The target is primosomal replication protein N from Betaproteobacteria.

Target sequence: MNNRLQLSAVVIARDSLRYTPAGIAAVEFELEHRSTQTEADAARLVQLNLQAISFGAVALQVMALPLGAPSGEPGQQIQFEGFLAPARKGARLSVFHVTAVLGEPAAS

Starting nanobody, numbered sequentially along the chain: DVQLVESGGGLVQAGGSLRVSCAASGRTFDVLRMGWFRQAPGKEREFVAAILWSFELMYYADSVKGRFTISRDSAKNTVYLQMNSLKPEDTAVYYCAALTSSPVPGYYLAKNYDYWGQGTQVTVSS

Folding the sequences together gives this model.
């Protein structure tokens, strides 16, 4: 069953790096996405703030990313990949579990 | 709605230990992070410790690292603060706090917590 989300976003806030009881690196962070989408032949401006968490090597990658302004400019967004899960078993709020940092397109 | 009830406060000698508890009730599945803050007379409320419920990511103020331990019991929806090597400077009312809305970064900021307990007094005598 697929649960795969890709999102271009700026990291606008990040807590300090921590470790789970099993010793796995972890970081909580906040993403801001801005875009224009087409839906039912109409343009829609989208600004989205999303709670995210990463573990292991990806958490270390996230810690190395620049912090952006909350209003993030186009072209400053980085591609993230992961899955959505409840913030806690039974919670209504979802958190984006980022499992890969895909980066920016290469300049040609 | 979430209700928080602290317990376990009291009087203890310097160098001693004490464990305070915070039981959450109500819409407990909405509780994403729980924290402990404290306030001494004439001082501002300060951060002590926090735990992210799902992954047990634990955070401590520098003044308590190595002495205090936060933990949780998922079956009871309860967090604990084990306080060891207590000093007179630890004397305060200890407040439990819960975050139920967006789990934003900033675990040390009281303004990021939605619900608060009534507090439990901890007094450390010399």
């Amino acid at each position: 069953m697929n649960n795969r989300l890709q999102l271009s976003a700026v990291v606008i806030a990040r807590d300090s790096l921590r470790y789970t009881p099993a010793g796995i690196a972890a970081v909580e962070f906040e993403l801001e996405h801005r875009s224009t989408q087409t839906e039912a032949d109409a343009a829609r401006l989208v600004q989205l703030n999303l709670q995210a968490i990463s573990f292991g090597a990806v958490a270390l990658q996230v810690m190395a990313l620049p912090l952006g302004a909350p209003s993030g400019e186009p072209g400053q967004q980085i591609q993230f990949e992961g899955f959505l899960a409840p913030a806690r078993k039974g919670a209504r709020l979802s958190v984006f579990h980022v499992t890969a940092v895909l980066g920016e397109p290469a300049a040609s | 709605d979430v209700q928080l009830v602290e317990s376990g406060g009291g009087l203890v000698q310097a160098g001693g230990s004490l464990r305070v508890s915070c039981a959450a009730s109500g819409r407990t599945f909405d509780v994403l992070r729980m924290g402990w803050f404290r306030q001494a007379p004439g001082k501002e409320r300060e951060f002590v410790a926090a735990i992210l419920w799902s992954f047990e990511l634990m955070y401590y103020a520098d003044s308590v690292k190595g002495r205090f331990t936060i933990s949780r019991d998922s079956a009871k929806n309860t967090v604990y603060l084990q306080m060891n090597s207590l000093k007179p400077e630890d004397t305060a009312v200890y407040y439990c706090a819960a975050l139920t809305s967006s789990p934003v970064p900033g675990y040390y900021l009281a303004k990021n917590y939605d619900y608060w307990g009534q507090g439990t007094q901890v007094t450390v005598s010399s």

All structures and binding effects described here were computed rather than measured.

The combined changes R27G, L57K and P105D greatly hurt predicted binding. In the starting design, R27 in CDR1 sat near the target's like-charged R92, L57 in CDR2 rested on target T20 and A26, and P105 in CDR3 covered target A13, R14, F29 and E30. The variant could not be placed reliably on the target, and no single change could be blamed.

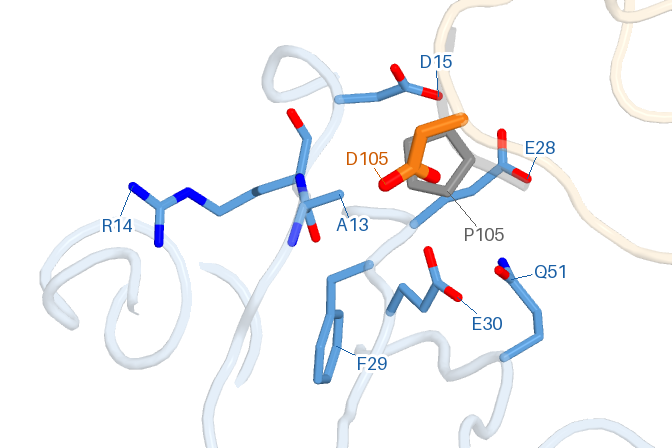
P105D, laid onto the earlier pose near target A13, R14, F29 and E30, with the old side chain gray, the new one orange and target residues blue. These views use one predicted model apiece and draw its polar contacts as dashes; the description keeps to bonds found in a majority of the models.

Benchmarked against the baseline, still the starting design, the L52S variant ranked about equally for predicted binding. The small serine in CDR2 gave up most of leucine's contact with target E28. Binder L57 picked up contact with that residue, which may have compensated.

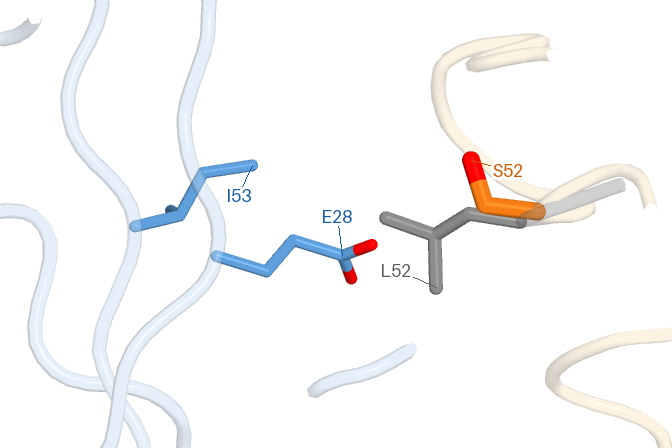
L52S beside target E28 and I53.

The variant with D30I, V31F and Y59W was predicted to perform far worse than the baseline. In CDR1, D30 had grazed target R92, and V31's backbone had hydrogen-bonded to target R88. In CDR2, Y59 had lain against target R18 and hydrogen-bonded to target E28. Tryptophan lacks tyrosine's hydroxyl, but with three changes and no dependable pose, the cause remained open.

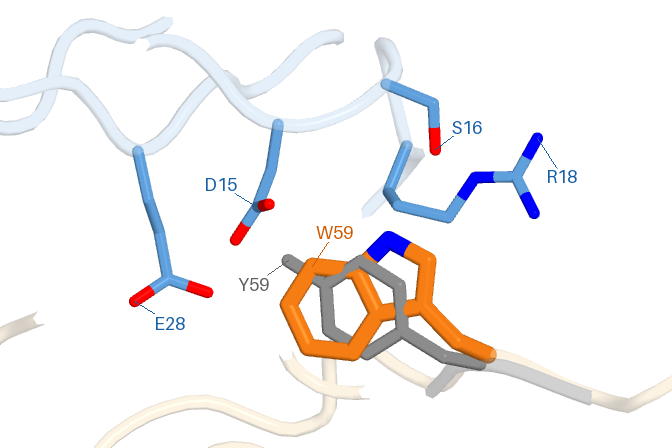
Y59W, laid onto the earlier pose near target R18 and E28.

With Y107H in CDR3, predicted affinity roughly matched the baseline. Histidine kept tyrosine's contact with target D15 and added a hydrogen bond to it. Either ring seemed to serve, and the extra bond brought no clear gain.

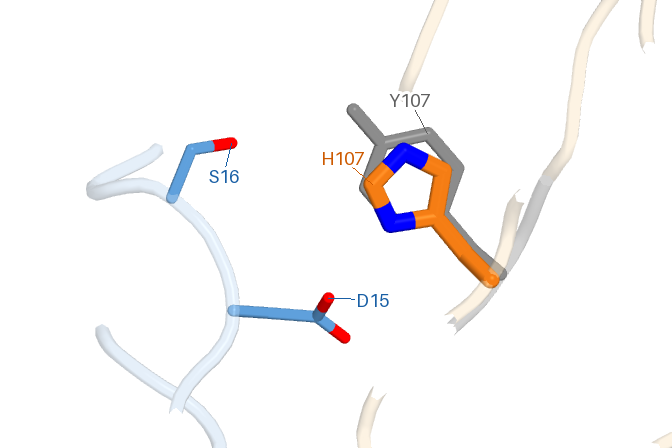
Y107H beside target D15 and S16.

The R33I change in CDR1 severely hurt predicted binding. Arginine had formed salt bridges with target D15 and E28, and with isoleucine no reliable pose emerged. A short hydrocarbon side chain cannot pair with carboxylates, so this acidic patch probably needed a positive partner.

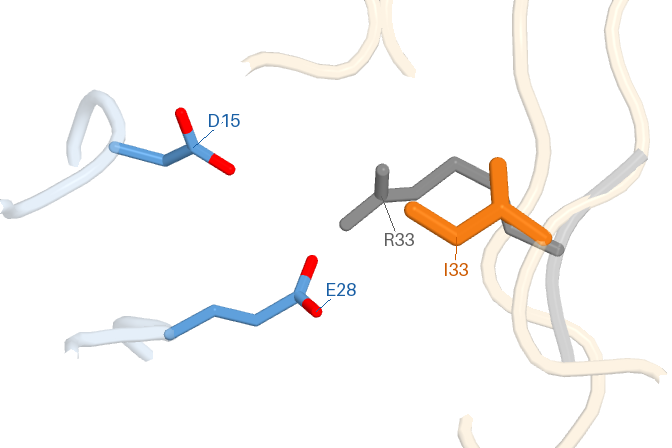
R33I, laid onto the earlier pose near target D15 and E28.

The P105T variant ranked higher than the baseline for predicted binding and replaced it. Threonine kept proline's contact with target F29 but traded A13, R14 and E30 for D15 and E28, while binder L57 also reached target E28. Removing the proline ring may have let CDR3 settle more comfortably against this surface.

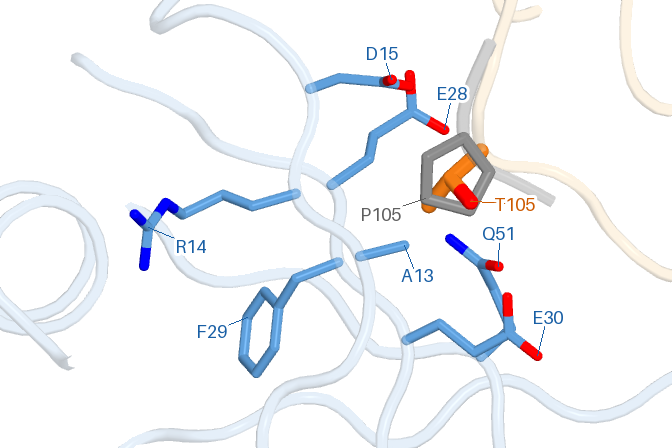
P105T among target A13, D15, E28, F29 and E30.

Against the target, the V104L variant was predicted to perform far better than the baseline, and it was carried forward. Like valine, leucine lay against target Q51 and hydrogen-bonded to it through the backbone. Its CDR3 neighbors gained contacts, S102 with target Q51 and L93 and T105 with target E30, while binder F29 eased away from target G90. The longer hydrophobic side chain may have seated the whole loop better.

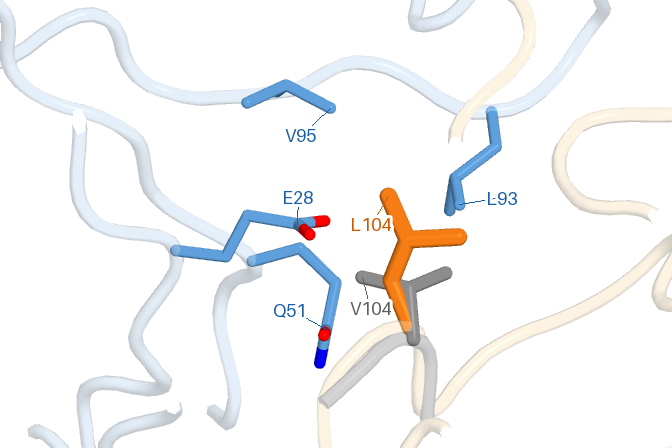
V104L near target Q51, L93 and V95.

With F29S, L32I and R33K together in CDR1, predicted affinity increased, and this variant became the baseline. Serine nestled against target G90, where phenylalanine had only brushed the loop from R88 to A91. Isoleucine kept leucine's contact with target A87 but lost L93. Lysine formed salt bridges with both target D15 and E28, whereas arginine had by then reached only E28. Binder D30 also gained a hydrogen bond to the backbone of target R92, and T105 exchanged target E30 for A13. No change could be credited alone, though keeping a positive charge at 33 fitted the lesson of R33I.

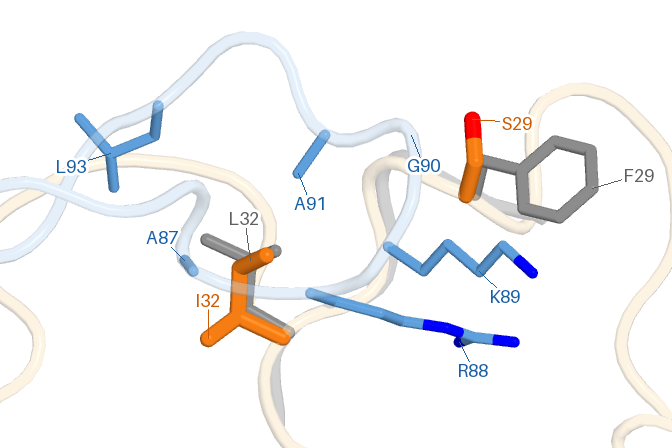
L32I and F29S beside the target loop carrying A87, R88 and G90.

The L52F change was about neutral for predicted binding. Phenylalanine rested on target E28 as leucine had. Binder K33 lost its salt bridge to target D15, while Y107 gained a hydrogen bond to target R18. Since serine had also been tolerated, size seemed to matter little at 52.

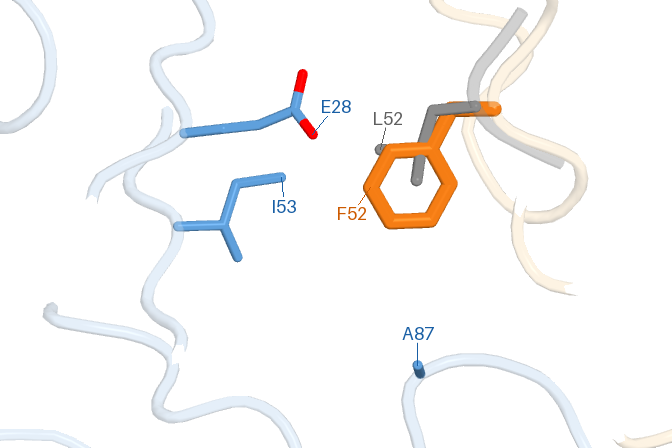
L52F near target E28, I53 and A87.

Benchmarked against the baseline, the Y107I variant ranked lower for predicted binding. Isoleucine only skimmed target D15, and a new hydrogen bond from binder T105 to target E30 did not make up the loss. Given the histidine result, a flat ring with a polar group probably suited this aspartate better than a branched hydrocarbon.

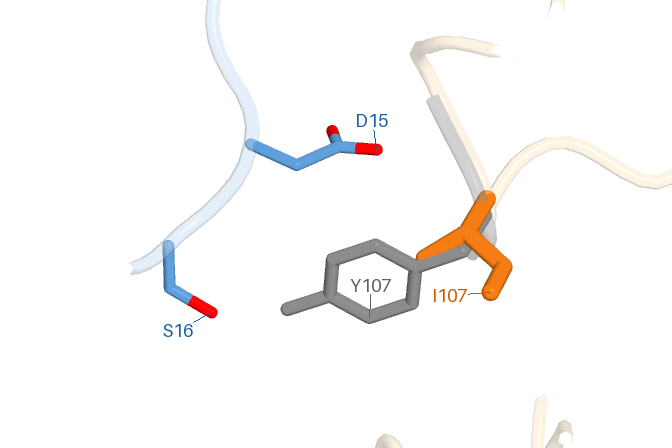
Y107I beside target D15 and S16.

The S102Y variant was predicted to perform on par with the baseline. Tyrosine kept serine's contact with target Q51, reached L93 and hydrogen-bonded to the backbone of target S94. However, binder L104 lost its own contact with target L93, so the ring may simply have taken over a neighbor's role.

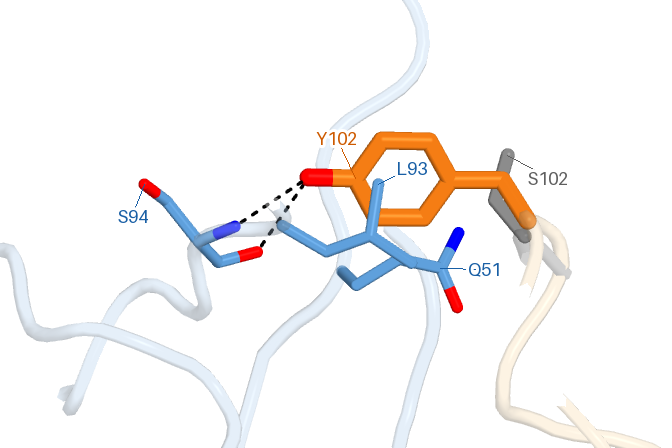
S102Y near target Q51, L93 and S94.

With S54D in CDR2, predicted affinity stayed close to the baseline. Serine's hydrogen bond to the backbone of target A87 disappeared, and aspartate made only glancing contact with A87 and R88. That bond appeared dispensable, and the new negative charge formed no salt bridge with the arginine.

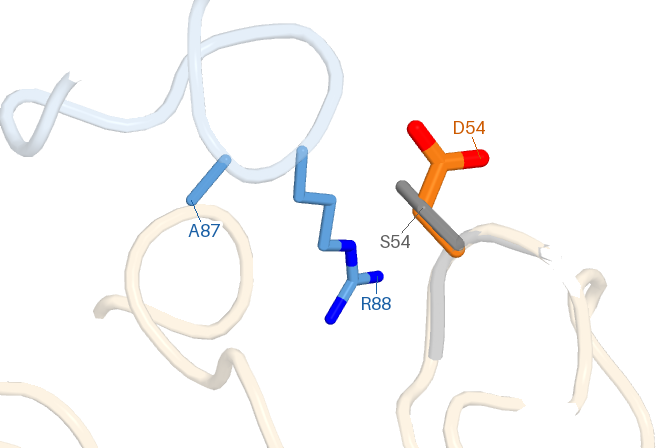
S54D beside target A87 and R88.

The T28E change in CDR1 was also about neutral for predicted binding. Both residues hydrogen-bonded to target R88 through their backbone, which likely explained why the side chain mattered so little.

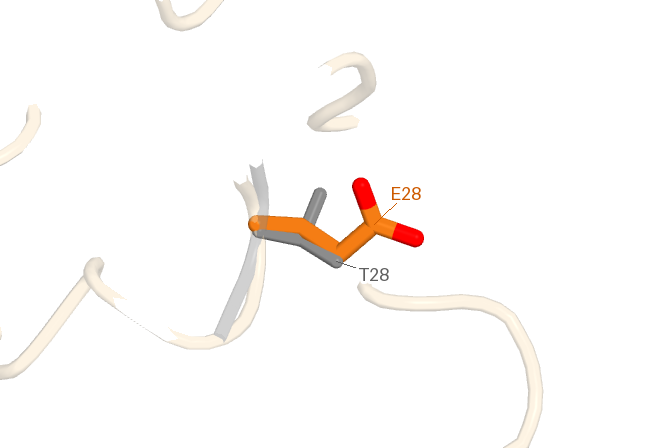
T28E, with no target residue close enough to be drawn.

The variant with S29Y, V31D and Y59E ranked far below the baseline for predicted binding and yielded no trustworthy pose. It put a bulky ring where serine had met target G90, and a charge on the residue whose backbone held target R88. It also replaced the tyrosine that hydrogen-bonded to target E28 with a potentially repulsive glutamate. Any of these could have contributed.

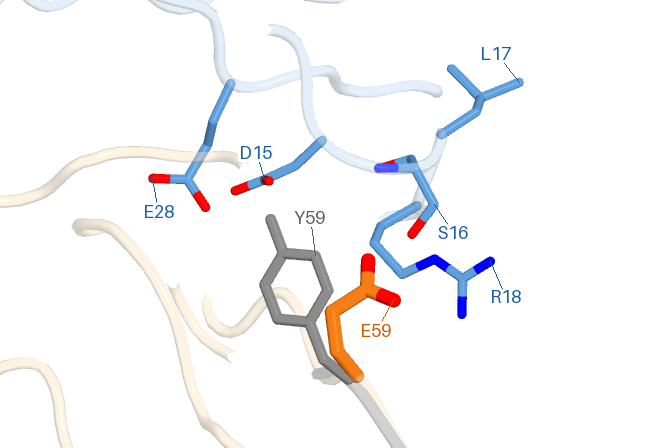
Y59E, laid onto the earlier pose near target D15, R18 and E28.

Against the target, the T105V variant was predicted to perform about as well as the baseline. Valine kept threonine's contacts with target A13, D15 and F29 and added R14, E28 and E30. The two side chains have similar shapes, so threonine's hydroxyl seemed unnecessary, and touching more residues earned no clear gain.

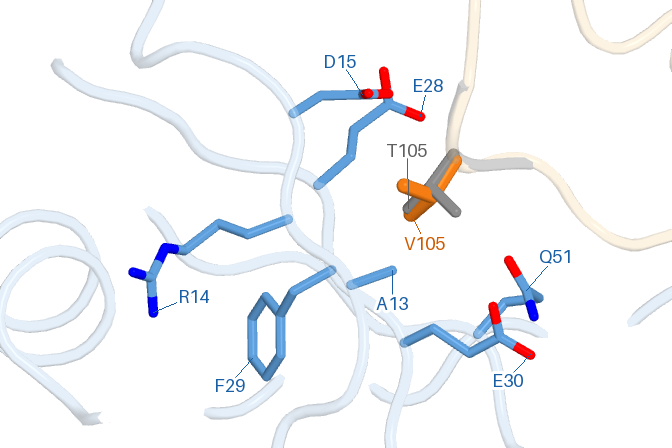
T105V among target A13, R14, D15, E28, F29 and E30.

With T105P, which restored the original proline, predicted affinity fell far below the baseline. Proline returned to target A13, R14, F29 and E30 but lost D15, and binder K33 lost its salt bridge to target D15. That bridge had also vanished in L52F without a clear cost, so it was unlikely to be the whole explanation. Since threonine and valine both served, proline's constrained backbone was a plausible cause.

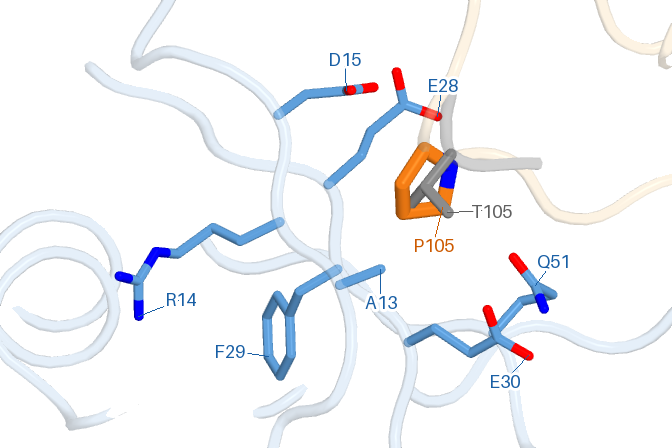
T105P among target A13, R14, D15, F29 and E30.

The best design carried F29S, L32I, R33K, V104L and P105T. It had a confidently modelled interface and was predicted to bind far better than the starting nanobody.

Final sequence: DVQLVESGGGLVQAGGSLRVSCAASGRTSDVIKMGWFRQAPGKEREFVAAILWSFELMYYADSVKGRFTISRDSAKNTVYLQMNSLKPEDTAVYYCAALTSSPLTGYYLAKNYDYWGQGTQVTVSS

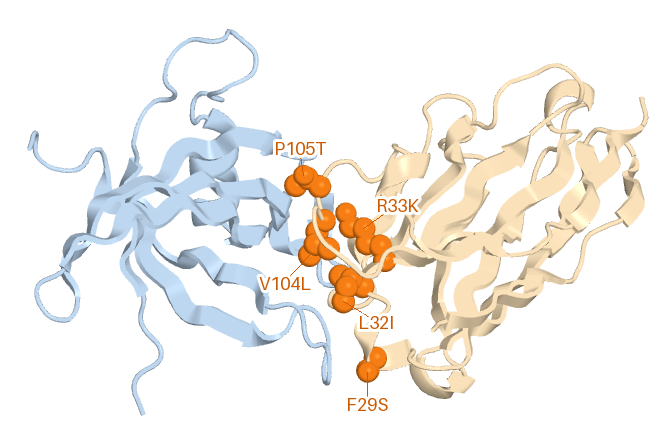
The final complex, with the target pale blue, the binder pale orange and the side chains that differ from the start as orange spheres.

For this target, the predictions favor a positive side chain at binder position 33, facing target D15 and E28. In CDR3 they favor leucine at 104 against target Q51 and L93, a small branched residue such as threonine or valine at 105, and tyrosine or histidine at 107 against target D15. In CDR1, serine at 29 and isoleucine at 32 fitted the target loop from A87 to G90, though they were favored only as a group with K33.

The modelled interface also relied on contacts never tested alone. The backbones of binder residues 28 and 31 held target R88, binder W53 lay against that arginine, and binder F55 covered target I53, F55 and H97. Binder L57 and Y59 met target R18, with Y59 also hydrogen-bonding to target E28. Binder positions 28, 52, 54 and 102 tolerated the substitutions tried, without clear gain. The predictions argue against losing the charge at 33, against proline at 105 and against isoleucine at 107. They also suggest caution in changing 31 and 59, since both variants that altered that pair lost a reliable pose.